Client: The target is a nuclease from Marinovum algicola: MNARKTILMTALTLCAGLPVAAAETLRGEIWAYVHPDDGYAEALDSVRVADQRVRLANIDNVQMSDRDARRALRAIDNSIGGKPAVCRITHIDGKGRLNGTCKIGQWDVGDILVKAGYAFHR

The starting nanobody is: QVKLEESGGGLVQAGGSLRLSCAASGRTFRLLTFGWFRQTPGKERELVAAIRPDDGIAHYADSVKGRFTISRDNAKSTVYLQMNSLKPEDTAVYYCAAFLLSKLTEYWGPGTQVTVSS

In silico complex, binder last:
């Protein structure tokens, strides 16, 4: 066996061959994302659908305290929580988080958060 | 059942100031997020500033931070946009918008022209 051939195949496969196979659709009830290990302000860019965190790729959150962010997440849950949503996953980021966009009917969830004053469009 | 009507637009010199007002009707004023959007011909509307109902916390697009201030007066059912240090690139139609998160319902005013001359 030639170790040089094995290294070349591995390097070419890793560098060139990552498929765009992570594009998938999640369907389920949407909820505010809350996790014990995350701050509330850090969670505002995300939702939970099908028991998965989805970071909303089309927004950046506004700066706010953790107390204000907790209030915001509760307001989001009280308003849109439990509604059926469809999320399209576009990529997985360097922290292993699913990133994508989500819809409730014809409403984009990122747009909802922007219009509600919790985010800006990226 | 919310009606929005802007006022205070007009022509102003670069470096000058304008104050836009948005009068809102209806019983839900205290529940609404208000935003000011602007649009130039051939471009999409962009959010300029928004102010939340509960805490009154405001936030701003990077292009206007430090120059524009949004505020709300619940007693007068009115939202304001104070625009200082105006630049020619601030020239646009400015729209007052309101959003009721609990019903996913948005309301728009007819818009007011702001023109900043060099």
């Amino acid at each position: 066996m030639n170790a040089r051939k094995t290294i070349l195949m591995t390097a070419l496969t890793l560098c060139a061959g990552l498929p765009v196979a992570a594009a998938e659709t999640l369907r389920g009830e949407i909820w505010a994302y809350v996790h014990p290990d995350d701050g509330y302000a850090e969670a505002l860019d995300s939702v939970r659908v099908a028991d998965q965190r989805v970071r909303l790729a089309n927004i950046d959150n506004v700066q706010m305290s953790d107390r204000d962010a907790r209030r915001a997440l509760r307001a989001i849950d009280n308003s849109i929580g439990g509604k059926p949503a469809v999320c399209r996953i576009t990529h997985i980021d360097g922290k292993g988080r699913l990133n994508g966009t989500c819809k409730i009917g014809q409403w984009d969830v990122g747009d909802i958060l922007v219009k509600a004053g919790y985010a800006f469009h990226r | 059942q919310v009606k929005l009507e802007e006022s205070g637009g007009g022509l102003v010199q670069a470096g000058g100031s304008l104050r836009l007002s948005c009068a809102a009707s209806g019983r839900t004023f205290r529940l609404l997020t208000f935003g000011w959007f602007r649009q130039t011909p051939g471009k999409e509307r962009e959010l300029v500033a928004a102010i939340r109902p509960d805490d009154g916390i405001a936030h701003y697009a990077d292009s206007v931070k430090g120059r524009f201030t949004i505020s709300r007066d619940n007693a007068k059912s009115t939202v304001y946009l104070q625009m200082n240090s105006l630049k020619p690139e601030d020239t646009a139609v400015y729209y007052c918008a309101a959003f009721l998160l609990s019903k996913l319902t948005e309301y728009w005013g007819p818009g007011t022209q702001v023109t900043v001359s060099s």

Consultant: Every structure here is modelled, and every verdict on binding is predicted from those models rather than measured.

Client: Numbering each chain sequentially, how do the binder mutations Thr28→Asn and Thr105→Glu fare?

Consultant: The mutant ranks higher than the start and becomes the reference, the design we build on and compare against. Neither position 28 in CDR1 nor 105 in CDR3 touches the target consistently, before or after, so contacts don't explain the gain.

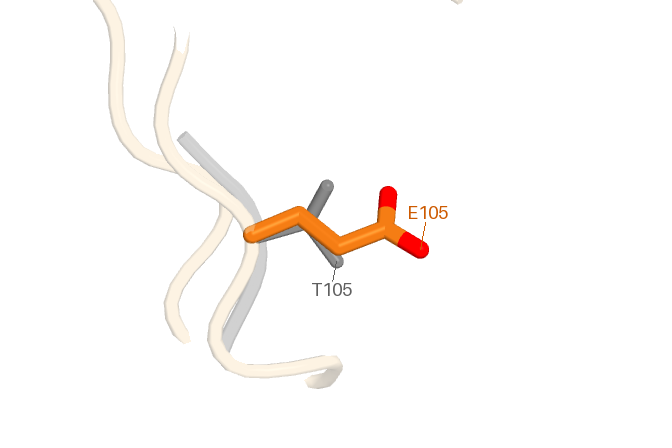
Thr105→Glu, with the old side chain gray and the new one orange; target residues, blue in close-ups, are too distant to appear here. Dashes in these pictures mark polar contacts in a single prediction; the text goes by what most predictions agree on, which may be fewer bonds.

Client: What about Asp55→Thr with Glu105→Lys?

Consultant: That ranks higher, and both mutations carry forward. In CDR2, Asp55 only grazes the target's Arg71, whereas Thr55 rests against it. The binder's Arg52 also gains a salt bridge to target Asp68, perhaps helped by removing a nearby negative charge. Position 105 still has no lasting contact, though its charge reversal could contribute.

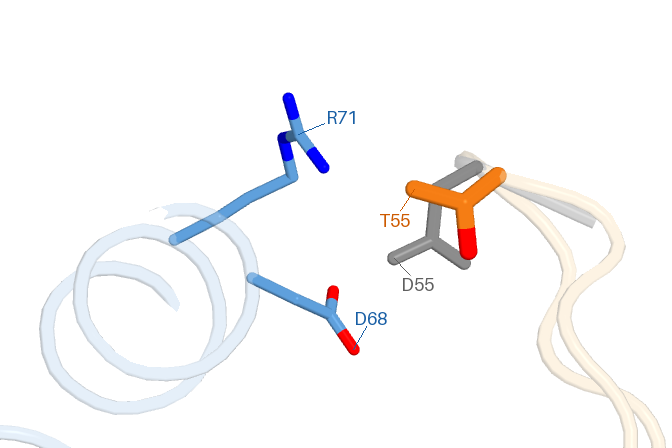
Asp55→Thr beside target Asp68 and Arg71.

Client: And Arg52→Lys with Ile57→Trp?

Consultant: Far lower, so the reference stays. In its CDR2, Arg52 pairs with target Asp68, hydrogen-bonds to the Gly117 backbone and lies against Tyr118, while Ile57 touches Asp68. The mutant cannot be placed reliably. Lysine's shorter reach or tryptophan's bulk might be responsible.

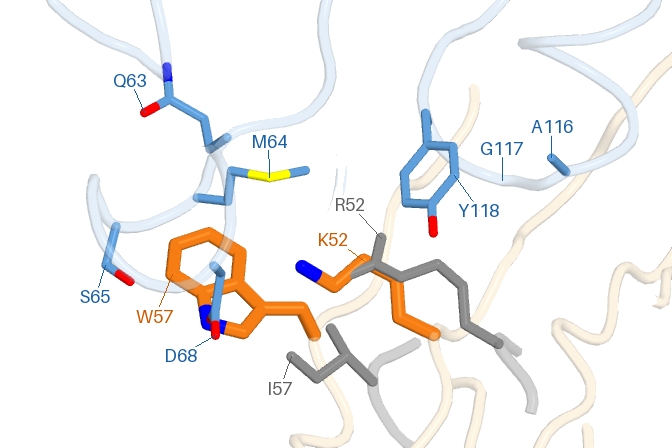
Arg52→Lys and Ile57→Trp near target Asp68, Gly117 and Tyr118.

Client: How does Thr55→Val with Leu101→Ile do?

Consultant: It ranks far lower. In the reference, Thr55 meets target Arg71, and Leu101 in CDR3 sits against target Ser79 and Ala116. No dependable binding arrangement emerges for the mutant. Valine removes a hydroxyl and isoleucine moves a branch toward the backbone, so polarity or shape may matter even at similar size.

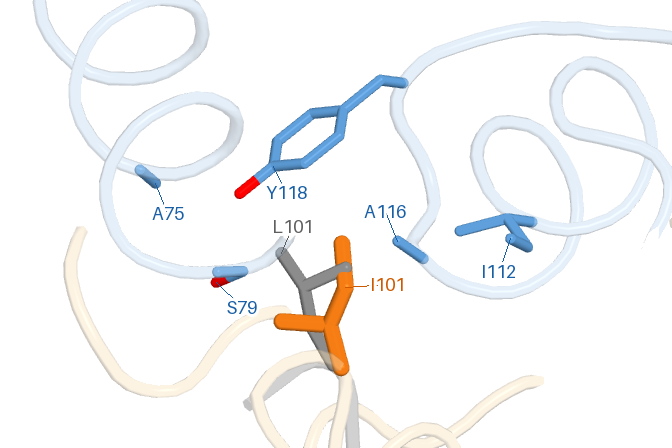
Leu101→Ile among target Ala75, Ser79, Ala116 and Tyr118.

Client: What happens with His59→Arg and Leu104→Phe?

Consultant: The pair ranks much lower. In CDR3, Phe104 keeps leucine's contacts with target Trp107 and Ile112 and adds the target's Ile80, Lys83 and Ile104. But framework residue 59 loses target Val62, keeping only Phe120. The binder's Leu47 also leaves target Val114 and Phe120, and Arg52 loses its salt bridge. Gains around CDR3 seem to be outweighed by losses elsewhere.

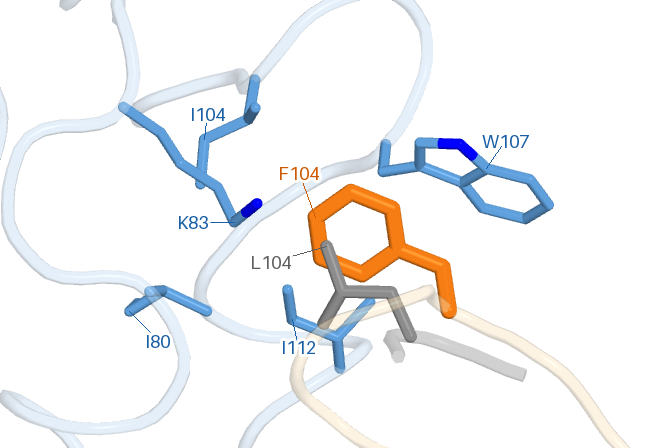
Leu104→Phe with target Ile80, Lys83, Ile104, Trp107 and Ile112.

Client: Thr55→His together with Phe99→Gln?

Consultant: This mutant ranks far lower, with no trustworthy model of the complex. The reference's Phe99, in CDR3, nestles among target Trp107, Ile112, Lys115 and Ala116. Polar glutamine is probably a poor substitute on that largely nonpolar patch, although replacing Thr55 with histidine beside target Arg71 could also hurt.

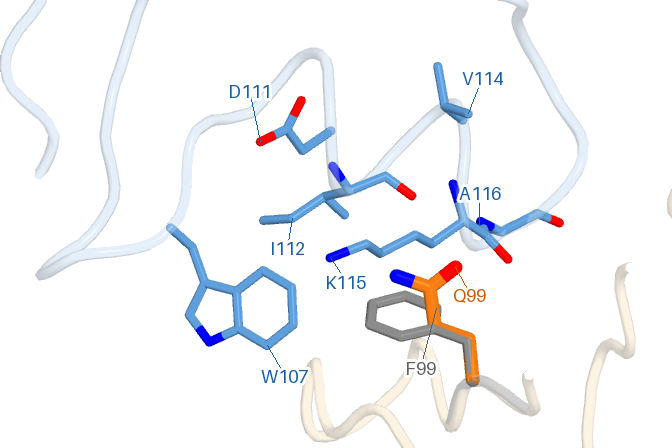
Phe99→Gln, overlaid on the reference's pose, near target Trp107, Ile112, Lys115 and Ala116.

Client: What do Leu104→Lys and Glu106→Asp give?

Consultant: A much lower rank, and an uncertain placement. Leu104 normally covers target Trp107 and Ile112, while Glu106, also in CDR3, touches Trp107 and forms a salt bridge with target Lys115. Lysine would put a charge on a hydrophobic surface, and aspartate shortens the acid's reach. Either could be costly.

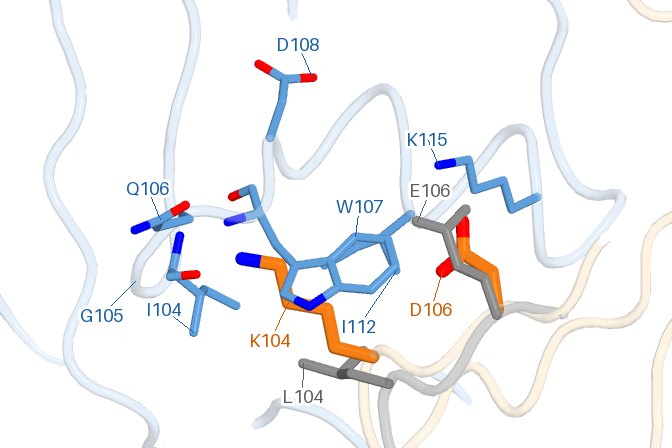
Leu104→Lys and Glu106→Asp, overlaid on the reference's pose, near target Trp107, Ile112 and Lys115.

Client: And Thr33→Trp with Glu106→Tyr?

Consultant: It ranks far below the reference. Thr33 in CDR1 fits against target Ala116 and hydrogen-bonds to its backbone, where tryptophan may lack room. Tyrosine cannot reproduce Glu106's salt bridge to target Lys115. These explanations are inferences, since the mutant's position on the target is unresolved.

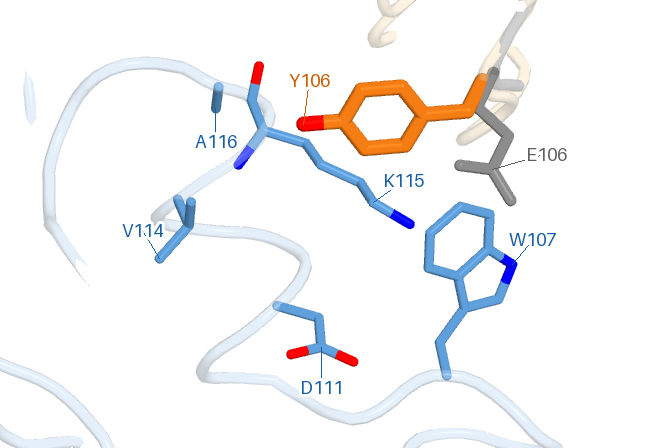
Glu106→Tyr, overlaid on the reference's pose, beside target Trp107 and Lys115.

Client: How about Arg52→Leu and Lys103→Glu?

Consultant: This one ranks higher and becomes the reference. Leu52 gives up the salt bridge to target Asp68 and the hydrogen bond to Gly117, yet still rests on Gly117 and Tyr118. Meanwhile the binder's Leu101 gains contacts with target Ala75 and Tyr118, and its backbone hydrogen-bonds to Ser79. Closer nonpolar packing may repay the lost polar bonds. Position 103 in CDR3 makes no persistent contact either way, but the two mutations' effects cannot be separated.

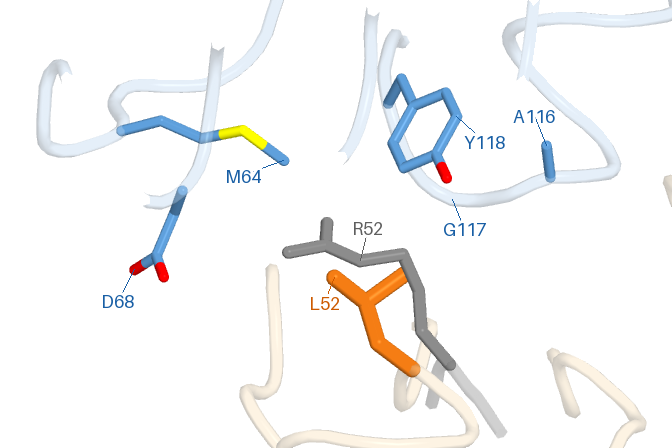
Arg52→Leu beside target Asp68, Gly117 and Tyr118.

Client: What does Phe99→Tyr with Glu106→Gln do?

Consultant: It ranks far lower. Tyr99 retains target Lys115 and Ala116 but loses Trp107 and Ile112. Gln106 still touches Lys115, without the salt bridge, and also loses Trp107. The added hydroxyl may sit badly on the hydrophobic patch, and a neutral amide cannot replace the charge pairing.

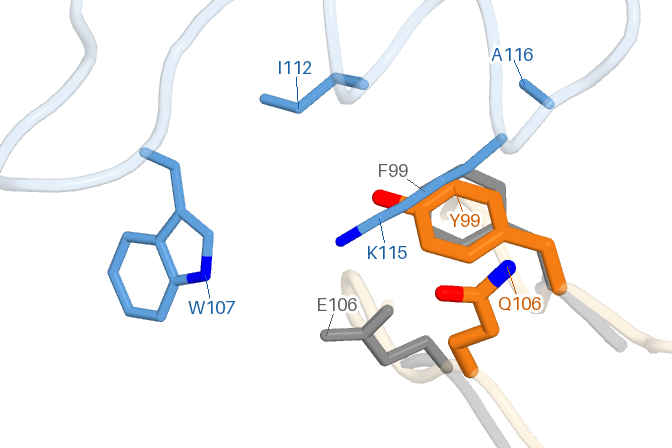
Phe99→Tyr and Glu106→Gln with target Trp107, Ile112, Lys115 and Ala116.

Client: Leu52→Asn plus Glu106→Asp?

Consultant: Much lower than the reference. Asn52 keeps target Tyr118 but loses Gly117, and Asp106 keeps the salt bridge to target Lys115 but loses Trp107. The binder's Leu101 and Leu104 also part from target Tyr118 and Ile80, respectively. Preserving the charge pair apparently isn't enough when the surrounding packing loosens.

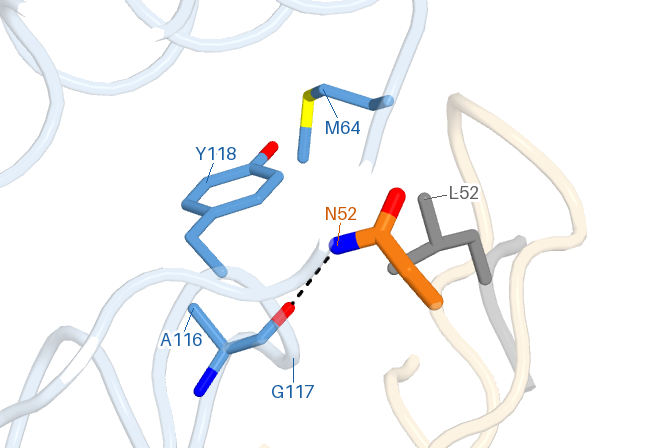
Leu52→Asn near target Met64, Gly117 and Tyr118.

Client: Where does Ser102→Asn with Leu104→Tyr land?

Consultant: Far lower, without a convincing bound structure. In the reference's CDR3, Ser102 merely brushes target Ser79, while Leu104 fits against target Ile80, Trp107 and Ile112. Tyrosine may be too large or too polar for that spot, though this mutant doesn't isolate it.

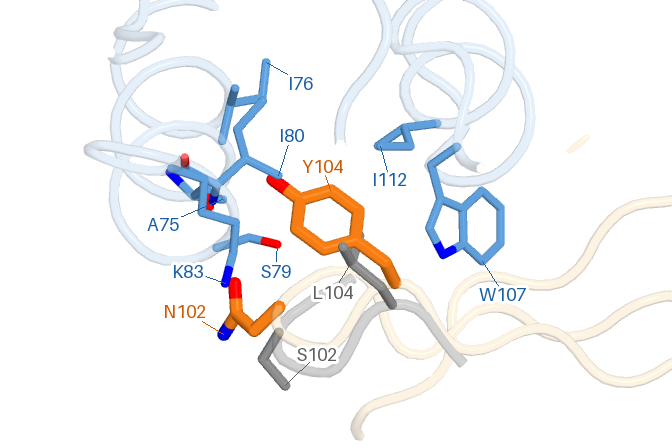
Leu104→Tyr and Ser102→Asn, overlaid on the reference's pose, near target Ser79, Ile80, Trp107 and Ile112.

Client: And Ser102→Lys with Glu106→Pro?

Consultant: The mutant ranks far lower, and its contacts can't be read with confidence. Proline removes the acid that pairs with target Lys115 and may bend CDR3 away from target Trp107. Lysine adds a long, charged side chain where serine only skims the target.

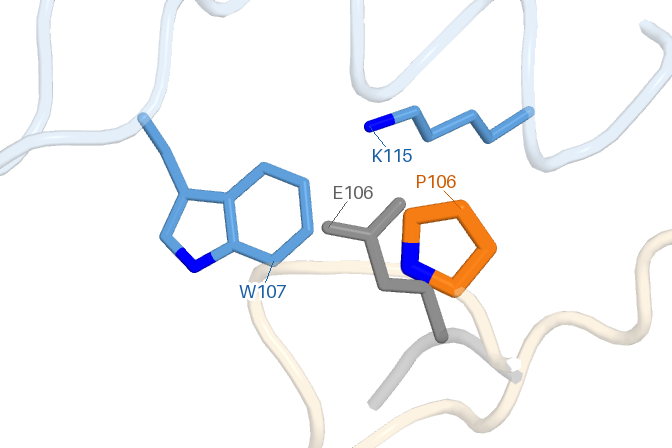
Glu106→Pro, overlaid on the reference's pose, beside target Trp107 and Lys115.

Client: What about Leu52→Phe and Ile57→Leu?

Consultant: Together they rank much lower. Phe52 reaches target Met64 as well as Gly117 and Tyr118, and Leu57 meets target Asp68 more fully than isoleucine does. However, the binder's Leu101 loses Tyr118 and its hydrogen bond to target Ser79, and Leu47 loses target Val114. A reshaped CDR2 may shift the rest of the binder out of its fit.

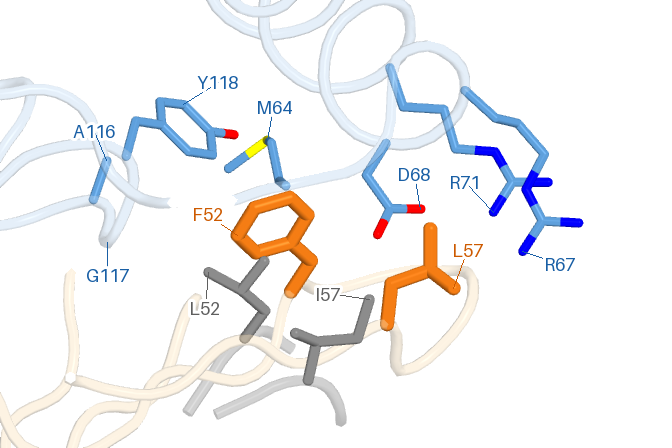
Leu52→Phe and Ile57→Leu near target Met64, Asp68, Gly117 and Tyr118.

Client: How does Ser102→Asn fare with Glu106→Asp?

Consultant: It ranks lower. Asn102, like serine, hardly meets target Ser79. Asp106 keeps target Trp107 and the salt bridge but lies less snugly along Lys115, and the binder's Leu101 loses target Tyr118. Both mutations appear in earlier mutants that fall further, which suggests that their partners there, Tyr104 and Asn52, carry costs of their own.

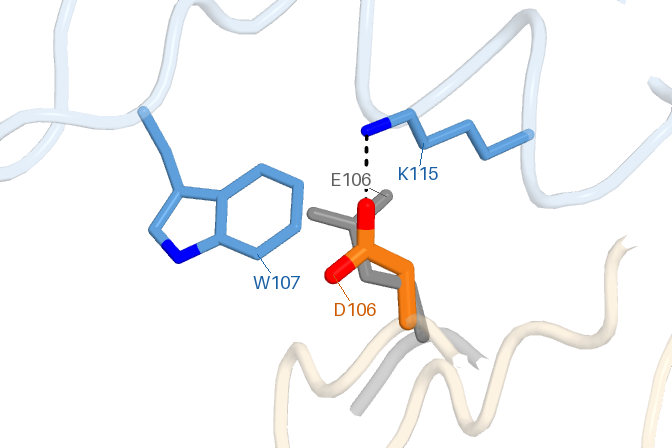
Glu106→Asp beside target Trp107 and Lys115.

Client: And Leu101→Tyr with Leu104→Thr?

Consultant: That ranks far lower, and no clear pose results. The reference's Leu101 is tucked among target Ala75, Ser79, Ala116 and Tyr118, where tyrosine may be crowded. Threonine, smaller and more polar than Leu104, would probably cover target Ile80, Trp107 and Ile112 less well.

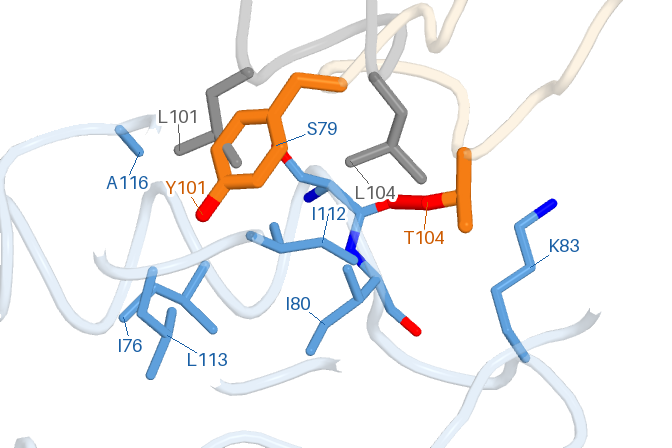
Leu101→Tyr and Leu104→Thr, overlaid on the reference's pose, near target Ser79, Ile80, Ile112 and Ala116.

Client: Which design is best overall?

Consultant: The current reference, which ranks far higher than the start and has a confidently predicted interface. It carries Thr28→Asn, Arg52→Leu, Asp55→Thr, Lys103→Glu and Thr105→Lys: QVKLEESGGGLVQAGGSLRLSCAASGRNFRLLTFGWFRQTPGKERELVAAILPDTGIAHYADSVKGRFTISRDNAKSTVYLQMNSLKPEDTAVYYCAAFLLSELKEYWGPGTQVTVSS

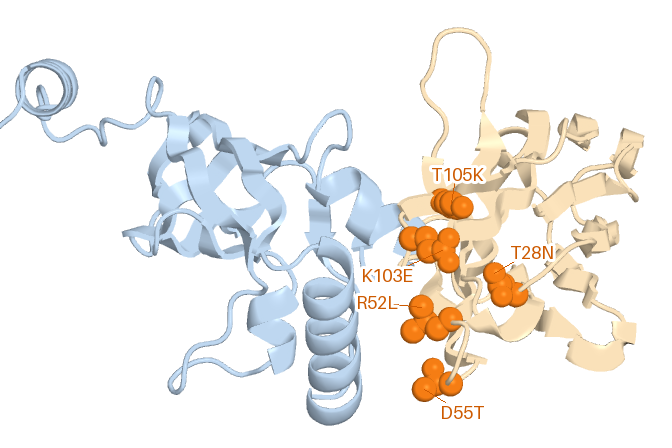
The final complex, with the target pale blue, the binder pale orange and side chains that differ from the start as orange spheres.

Client: So what does this target want from a binder?

Consultant: The predictions favor a closely fitted, mostly hydrophobic surface. In CDR3, that means an aromatic Phe99 and an aliphatic Leu104 over target Trp107 and Ile112, Leu101 among target Ala75, Ser79, Ala116 and Tyr118, and an acid of glutamate's length at 106 to meet target Lys115.

Around that core, they favor a small Thr33 bonding to the target's Ala116 backbone and a medium-sized, nonpolar Leu52 on target Gly117 and Tyr118. Framework residues Leu47, His59 and Ala61 gather around target Phe120.

They disfavor mutants that add bulk or polarity to the CDR3 core, shorten or neutralize Glu106, or win new contacts at the expense of existing ones. Every improvement leaves that core intact and changes CDR2 or positions away from the target. Because the mutations come in pairs, each single-residue preference remains an inference.